Swaps in a nanobody against Babesia glutaredoxin-1

Target, glutaredoxin-1 from Babesia: METAEISAWINDHLAKSKVVVFSRSTCPYCVKASGILMGEAPSDVTIVDLDDNPNRPAIMEYFRETTGAATVPRVFIGGKFYGDCSKTVSTLQSGELRKALQNAGCHLK

Starting nanobody, numbered sequentially along the chain: QVQLVESGGGPVEAGGSLRLSCAASGRNVAVFAMAWFRQAPGKEREFLSVLRIAGGSTSIADSVKGRFTMSRDPAKITVYLQMNGLKPEDTAVYYCAAAQRVTATSEEDLRKADDWGQGTQVTVSS

Predicted complex (target, then binder):
């Protein structure tokens, strides 16, 4: 899959949901971050599972280049990169996560 | 917030060359494209080039094609504008802009970018 096709594929997901988590099922940080986000805005979160995606190495290289790390989770809120699990946890605790979700138009629980 | 710092401007004689740099920095900031614009006194900002950060592909405006080349540092989010065959009409403040959205790589979208550098002056003497 070429870089332009990967970019379009990512954008399609970002256009459909206000919160998108690129994830792998074997990653405990992905489970934690997704759980937090589902708890805050369950109707606005899509979890994109990369486990069986044959393009995963190219997708992760895309994230390395654009976000600075080839790691999961990659959390996007309102179409912009938000961070990893650590940022999700810390901003939940500070209240900034709910603010970011509200600014993106999410329906908070 | 992404912080953008341009450098490499200055005076140059006609026919000469300059290399501009723009470094992007910031915590938890993603950059999907970076672009160069310029603005001469009394004119609107003119699009010059864009580079997609993933894969490094570039587009160059027809007005400078063959003279200007955009590139990046593969290790960091830094882009360059190599300017050759400079003419007095190239005199302007040169700005970089960064796209923080996957789809914001068109000239129109980059013109509306929230994150711009302060600019670097290029002055080409005849």
């Amino acid at each position: 899959m070429e870089t332009a096709e990967i970019s379009a594929w990512i954008n399609d997901h970002l256009a459909k949901s206000k919160v998108v988590v690129f994830s792998r099922s074997t990653c405990p940080y992905c489970v934690k971050a997704s759980g937090i986000l589902m708890g805050e805005a369950p109707s606005d979160v899509t979890i994109v599972d990369l486990d069986d995606n044959p393009n995963r190495p190219a997708i992760m290289e895309y994230f390395r280049e654009t976000t600075g790390a080839a790691t999961v989770p990659r959390v996007f809120i309102g179409g912009k990169f938000y961070g990893d699990c650590s940022k999700t946890v810390s901003t939940l605790q500070s209240g900034e996560l709910r603010k970011a979700l509200q600014n993106a138009g999410c329906h908070l629980k | 917030q992404v912080q953008l710092v341009e450098s490499g401007g200055g005076p140059v004689e006609a026919g000469g060359s300059l290399r501009l740099s723009c470094a992007a920095s910031g915590r938890n900031v993603a950059v999907f494209a970076m672009a160069w614009f310029r603005q001469a006194p009394g004119k609107e900002r003119e699009f010059l080039s864009v580079l997609r950060i993933a894969g490094g592909s570039t587009s160059i405006a027809d007005s400078v094609k063959g003279r200007f080349t955009m590139s990046r540092d593969p290790a960091k989010i830094t882009v360059y504008l190599q300017m050759n065959g400079l003419k007095p009409e190239d005199t302007a403040v040169y700005y970089c802009a960064a796209a923080q959205r996957v789809t914001a790589t068109s000239e129109e979208d980059l013109r509306k970018a929230d994150d711009w550098g302060q600019g670097t002056q290029v002055t080409v003497s005849s």

All structures and outcomes here are computed rather than measured, with each swap judged by how it alters the predicted interface.

Step 1. Q: What happens when the binder takes I53H in CDR2 and T103Y in CDR3? A: Predicted binding is much weaker. In the starting design, Ile53 rests against the target's helical Glu65 and Thr66, and Thr103 touches target Asn11. With two aromatic rings in their place, the binder has no reliable placement, and the loss cannot be assigned to either swap.

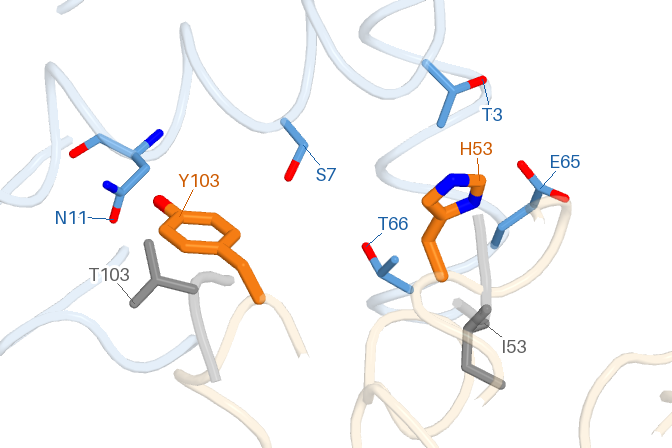
I53H and T103Y overlaid on the earlier pose near target Asn11, Glu65 and Thr66, with old side chains gray, new ones orange and target residues blue. Only one of the repeated predictions is pictured each time, with dashes for its possible hydrogen bonds; only those that persist from model to model count as bonds in the text.

Step 2. Q: What does A30I do in the binder's CDR1? A: It is predicted to impair binding severely. Ala30 sets its methyl group against target Thr67 and Phe81, whereas the isoleucine variant yields no dependable complex. The site probably lacks room for a larger side chain.

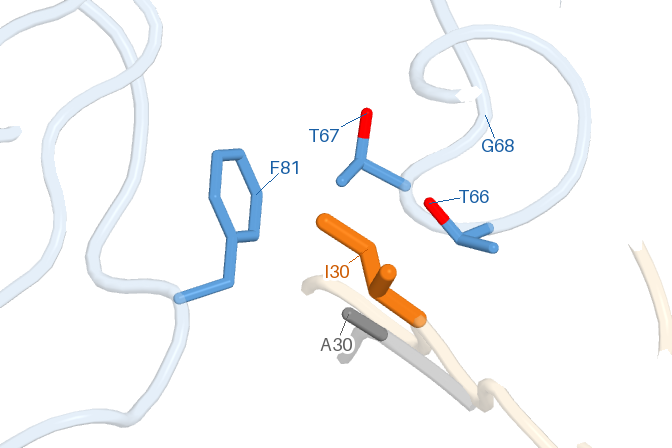
A30I overlaid on the earlier pose beside target Thr66, Thr67 and Phe81.

Step 3. Q: How does the binder fare with I53Y alone? A: Predicted binding is far weaker. Ile53's packing on target Glu65 and Thr66 gives way to an uncertain arrangement. A compact aliphatic group may suit this helix surface better than a long aromatic one.

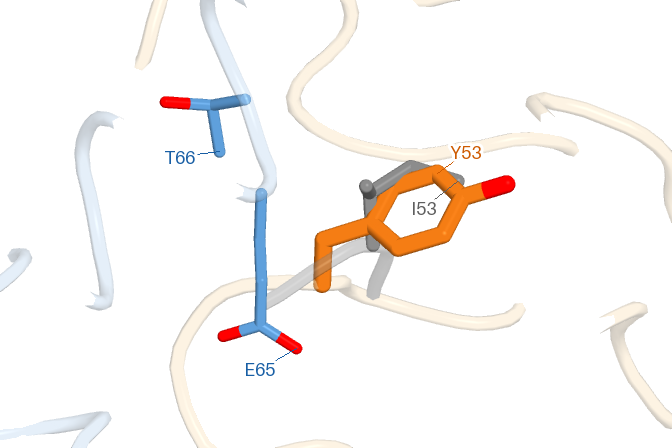
I53Y overlaid on the earlier pose next to target Glu65 and Thr66.

Step 4. Q: What follows from R101E in the binder's CDR3? A: The swap is predicted to impair binding greatly. Arg101 hydrogen bonds to the backbone of target Gly78, in a loop, and lies against target Lys80. Glutamate is shorter and cannot donate that bond, which may be why the variant finds no settled position despite a charge complementary to lysine.

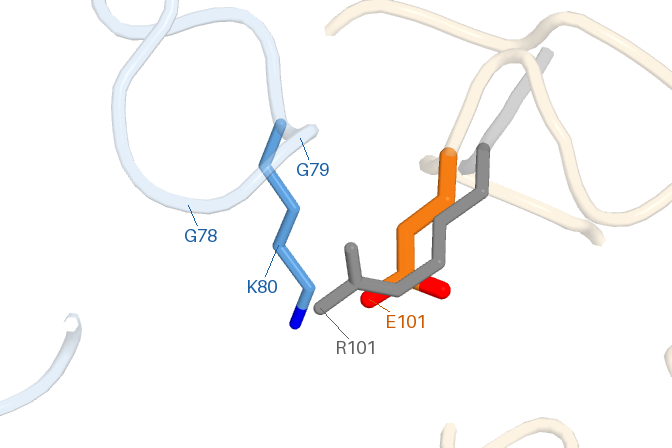
R101E with target Gly78, Gly79 and Lys80.

Step 5. Q: What comes of pairing N28D and V31I in CDR1? A: Predicted binding is stronger, and both swaps enter the running best. Asp28 touches target Lys87 as asparagine does, and Ile31 keeps valine's backbone-to-backbone hydrogen bond with target Thr66. Elsewhere, binder Phe32 gains contact with target Phe76, while binder Arg72 loses its salt bridge to target Glu65 and binder Val102 parts from target Asn11. These mixed changes do not clearly explain the gain or single out either swap.

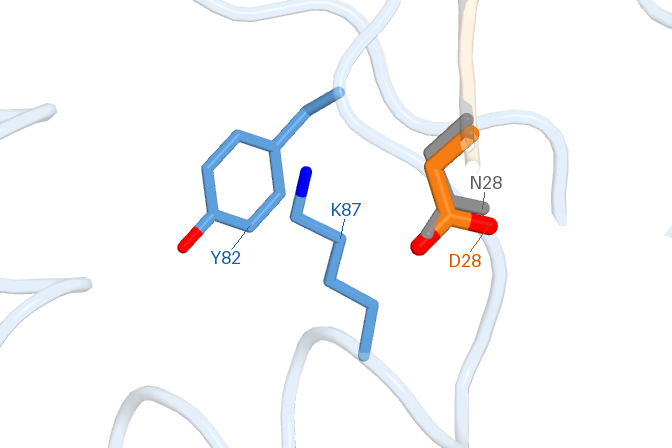
N28D with target Tyr82 and Lys87.

Step 6. Q: How do I31Y in CDR1 and A54H in CDR2 affect the running best? A: Together they are predicted to impair binding sharply. Before the swaps, Ile31 makes its backbone bond with target Thr66, and Ala54 sits against target Tyr62 and Glu65. Afterwards the binder cannot be placed with confidence. Either ring might crowd the target helix, but their effects are not separated.

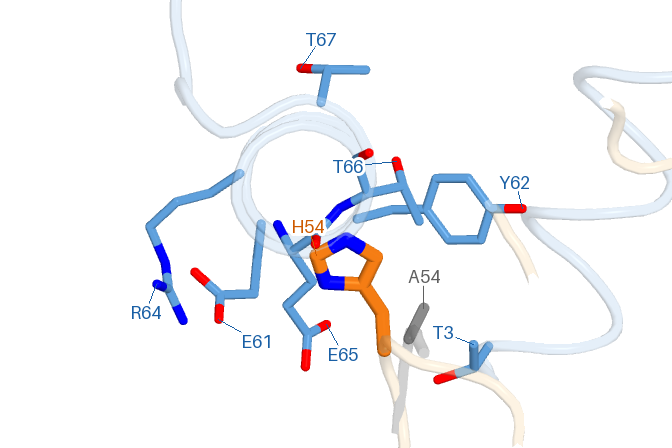
A54H overlaid on the earlier pose near target Tyr62, Glu65 and Thr66.

Step 7. Q: What is the effect of R101T on the binder? A: Predicted binding is much weaker. Thr101 still touches target Lys80, and binder Val102 regains target Asn11, but the hydrogen bond to target Gly78 is gone. This suggests that arginine's reach to that backbone matters more than the packing alone.

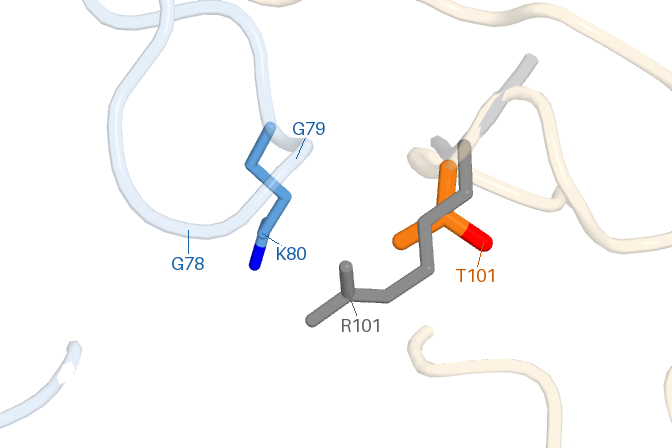
R101T beside target Gly78, Gly79 and Lys80.

Step 8. Q: What does A54P do in the binder's CDR2? A: It is predicted to improve binding and is carried forward. Where Ala54 meets target Tyr62 and Glu65, Pro54 meets target Thr3, Tyr62 and Thr66, spanning two helices. Binder Ile53 regains contact with target Glu65, and the framework's Arg72 recovers its salt bridge there, although binder Asp28 now approaches the like-charged target Asp84. Proline's compact ring plausibly fills the space while stiffening the loop.

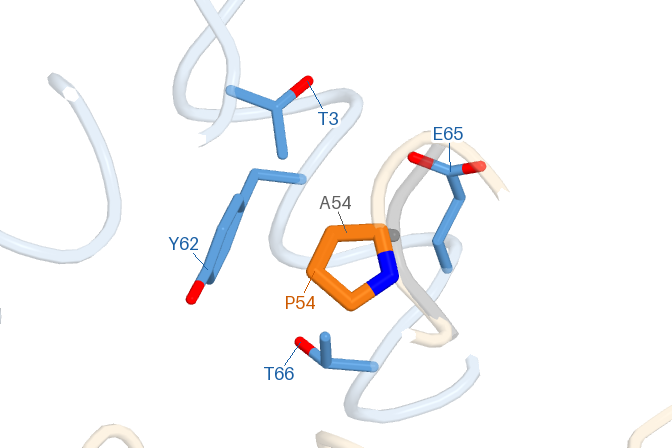
A54P among target Thr3, Tyr62, Glu65 and Thr66.

Step 9. Q: And what does R101P do in CDR3? A: Predicted binding is far weaker, leaving no trustworthy complex to inspect. Binder Arg101 supplies a hydrogen bond to target Gly78 and packing on target Lys80. Proline has no donor to offer, so the result fits the reading from glutamate and threonine that this position needs a long hydrogen-bonding side chain.

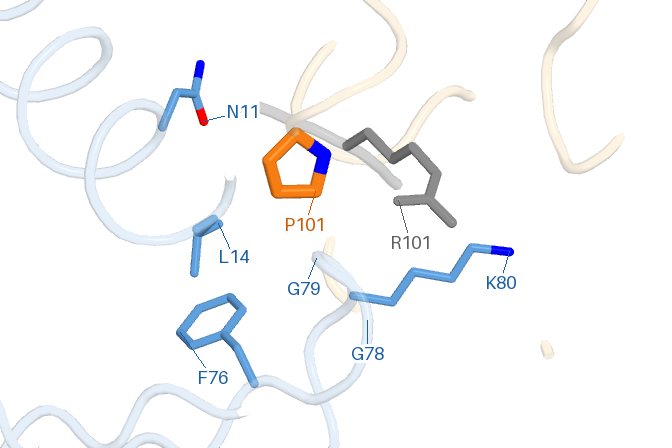
R101P near target Phe76, Gly78 and Lys80.

Step 10. Q: What happens when D28N restores the binder's original asparagine? A: Predicted binding is essentially unchanged, and the running best keeps Asp28. Aspartate now forms a salt bridge with target Lys87 but lies near the negative target Asp84. Asparagine has neither charge interaction and rests on target Gly83 and Lys87, so the lost attraction and the relieved repulsion may roughly cancel.

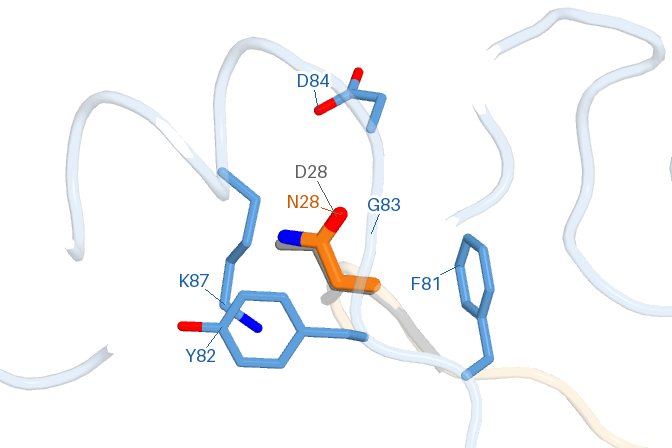
D28N with target Gly83, Asp84 and Lys87.

Step 11. Q: How does D28G compare at the same position? A: It is predicted to impair binding. Gly28 gives up the packing and salt bridge with target Lys87 and only grazes target Phe81 and Tyr82. The bridge from binder Arg72 to target Glu65 also disappears. Since asparagine is tolerated, the cost probably comes from missing side-chain contact or a looser loop more than from missing charge.

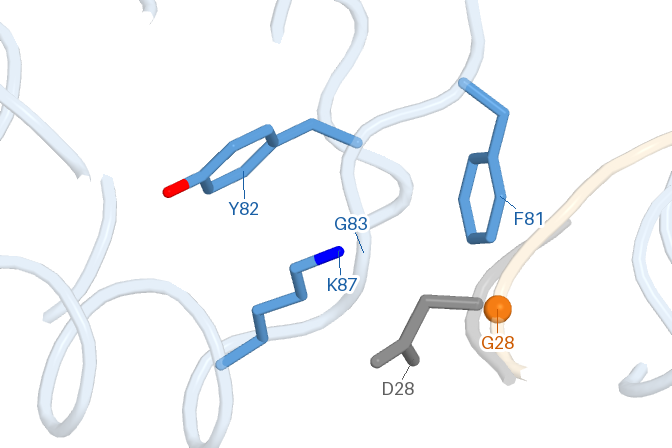
D28G with target Phe81, Tyr82 and Lys87.

Step 12. Q: What results from F32W in CDR1 together with D114R in CDR3? A: Predicted binding is much weaker, and the binder docks differently. Phe32 lies against target Tyr62 and Thr66, whereas Trp32 contacts the target's Ser25, Cys30, Val31 and Ile47 and hydrogen bonds to the Ser25 backbone. Binder position 114 makes no consistent contact in either form. The larger ring may not fit the original site, though an indirect effect of D114R cannot be excluded.

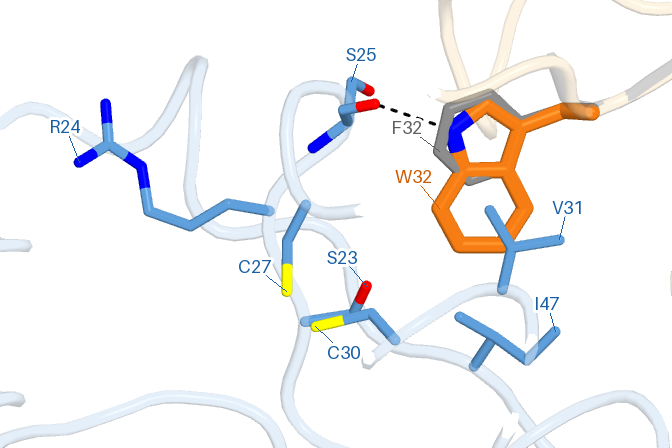
F32W near target Ser25, Cys30, Val31 and Ile47, with the old binder overlaid on the new pose.

Step 13. Q: What does V102I change in the binder's CDR3? A: Predicted binding becomes stronger, and the swap joins the running best. Val102 touches target Ser7, while Ile102 reaches Ile10 and Asn11 further along the same target helix. Binder Thr103 lets go of Asn11. The extra carbon likely helps by making hydrophobic contact with Ile10.

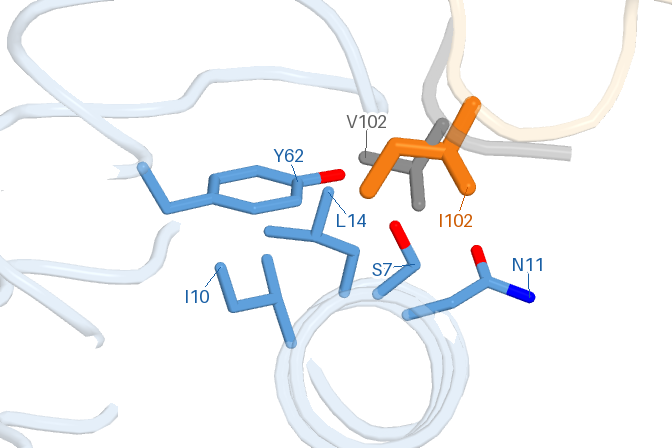
V102I beside target Ser7, Ile10 and Asn11.

Step 14. Q: How does the binder respond to F32M? A: This swap is predicted to impair binding heavily. Phe32's contacts with target Tyr62 and Thr66 give way to a poorly defined complex. Methionine is hydrophobic too, so the site appears to depend on the flat, rigid shape of the phenyl ring.

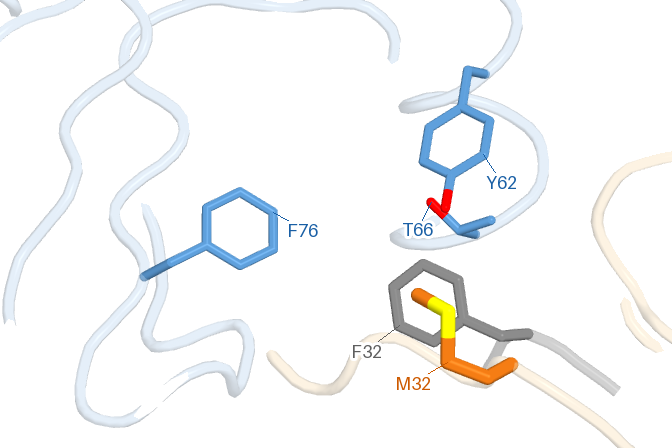
F32M with target Tyr62, Thr66 and Phe76.

Step 15. Q: What about D28W in CDR1 combined with P54Y in CDR2? A: Predicted binding is far weaker. In the running best, Asp28 touches target Gly83 and pairs with target Lys87, while Pro54 nestles among target Thr3, Tyr62 and Thr66. The variant has no convincing placement. Added bulk is a plausible cause, but either swap or both could be responsible.

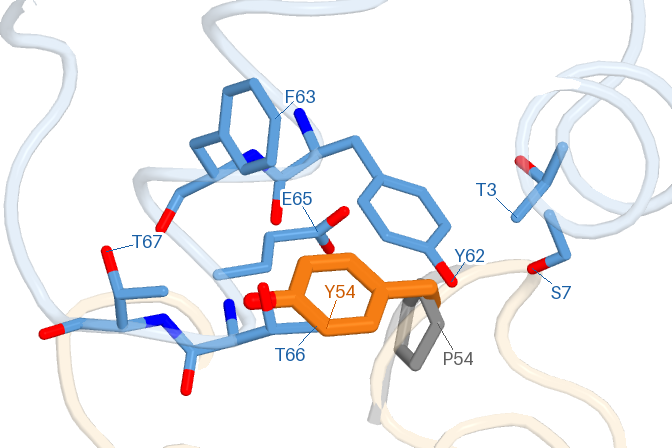
P54Y overlaid on the earlier pose near target Thr3, Tyr62 and Thr66.

Step 16. Q: How do A30N in CDR1 and I102H in CDR3 fare together? A: They are predicted to impair binding severely. Ala30 on target Thr67 and Phe81, and Ile102 on target Ile10 and Asn11, both provide nonpolar packing. Their more polar replacements leave the binder's position uncertain, and this step alone cannot divide the blame.

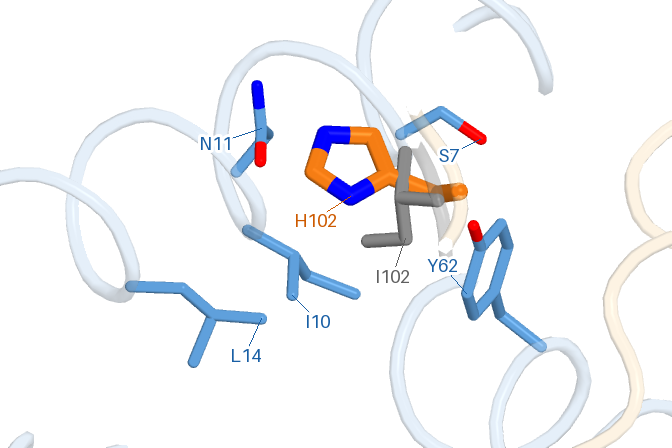
I102H overlaid on the earlier pose near target Ile10, Asn11 and Leu14.

Step 17. Q: What does A30N do by itself? A: Predicted binding is again much weaker, with no reliable arrangement replacing Ala30's fit against target Thr67 and Phe81. A30N is thus enough to cause a loss like that in step 16, and the effect of I102H remains unknown. Since polar asparagine and nonpolar isoleucine both fare badly, size is the likely limit.

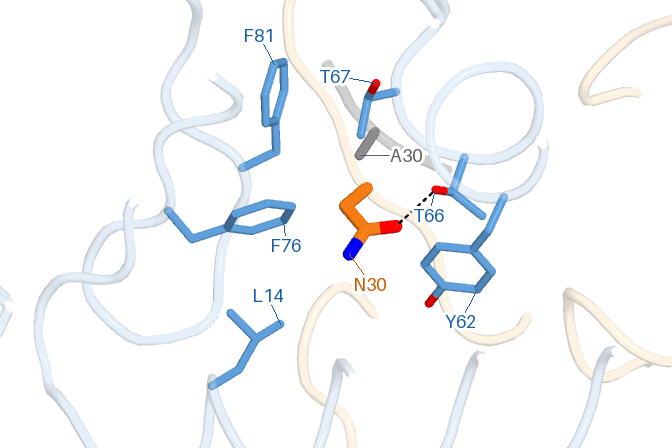
A30N among target Thr67, Phe76 and Phe81.

The overall best is the design from step 13, which carries N28D, V31I, A54P and V102I. Its predicted binding is much stronger than that of the start, and its interface is modelled with confidence.

Final nanobody: QVQLVESGGGPVEAGGSLRLSCAASGRDVAIFAMAWFRQAPGKEREFLSVLRIPGGSTSIADSVKGRFTMSRDPAKITVYLQMNGLKPEDTAVYYCAAAQRITATSEEDLRKADDWGQGTQVTVSS

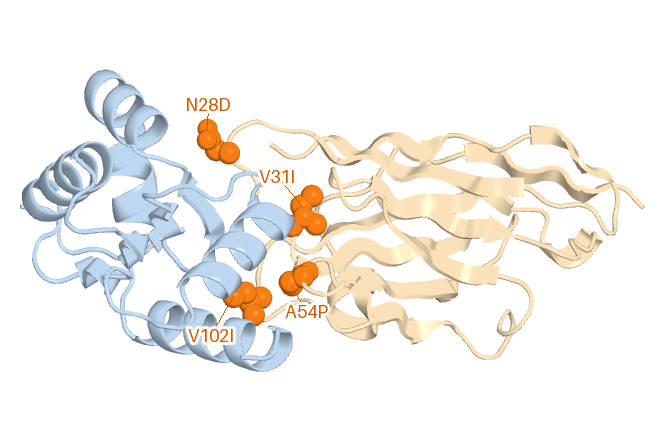
The whole final complex, with the target pale blue, the binder pale orange and the side chains that differ from the start as orange spheres.

Against this target, the predictions favor a close fit of CDR1 and CDR2 around the target helix bearing Tyr62, Glu65, Thr66 and Thr67. On the binder, that means a tiny alanine at 30, a phenyl ring at 32, an aliphatic isoleucine at 53 and a compact proline at 54. Position 31 contributes a backbone hydrogen bond, and framework Arg72 adds a salt bridge, although one gain occurs despite its loss.

Around that core, they favor binder Arg101 reaching the backbone of target Gly78, binder Ile102 against target Ile10 and Asn11, and either aspartate or asparagine at binder position 28 to meet target Lys87.

The binder swaps to avoid are those that enlarge Ala30, replace Arg101 or Phe32, put tyrosine at 53 or strip position 28 to glycine. Every variant that introduces an aromatic side chain has much weaker predicted binding, though most carry a second swap. The predicted gains come from modest changes in size and shape at positions that already touch the target.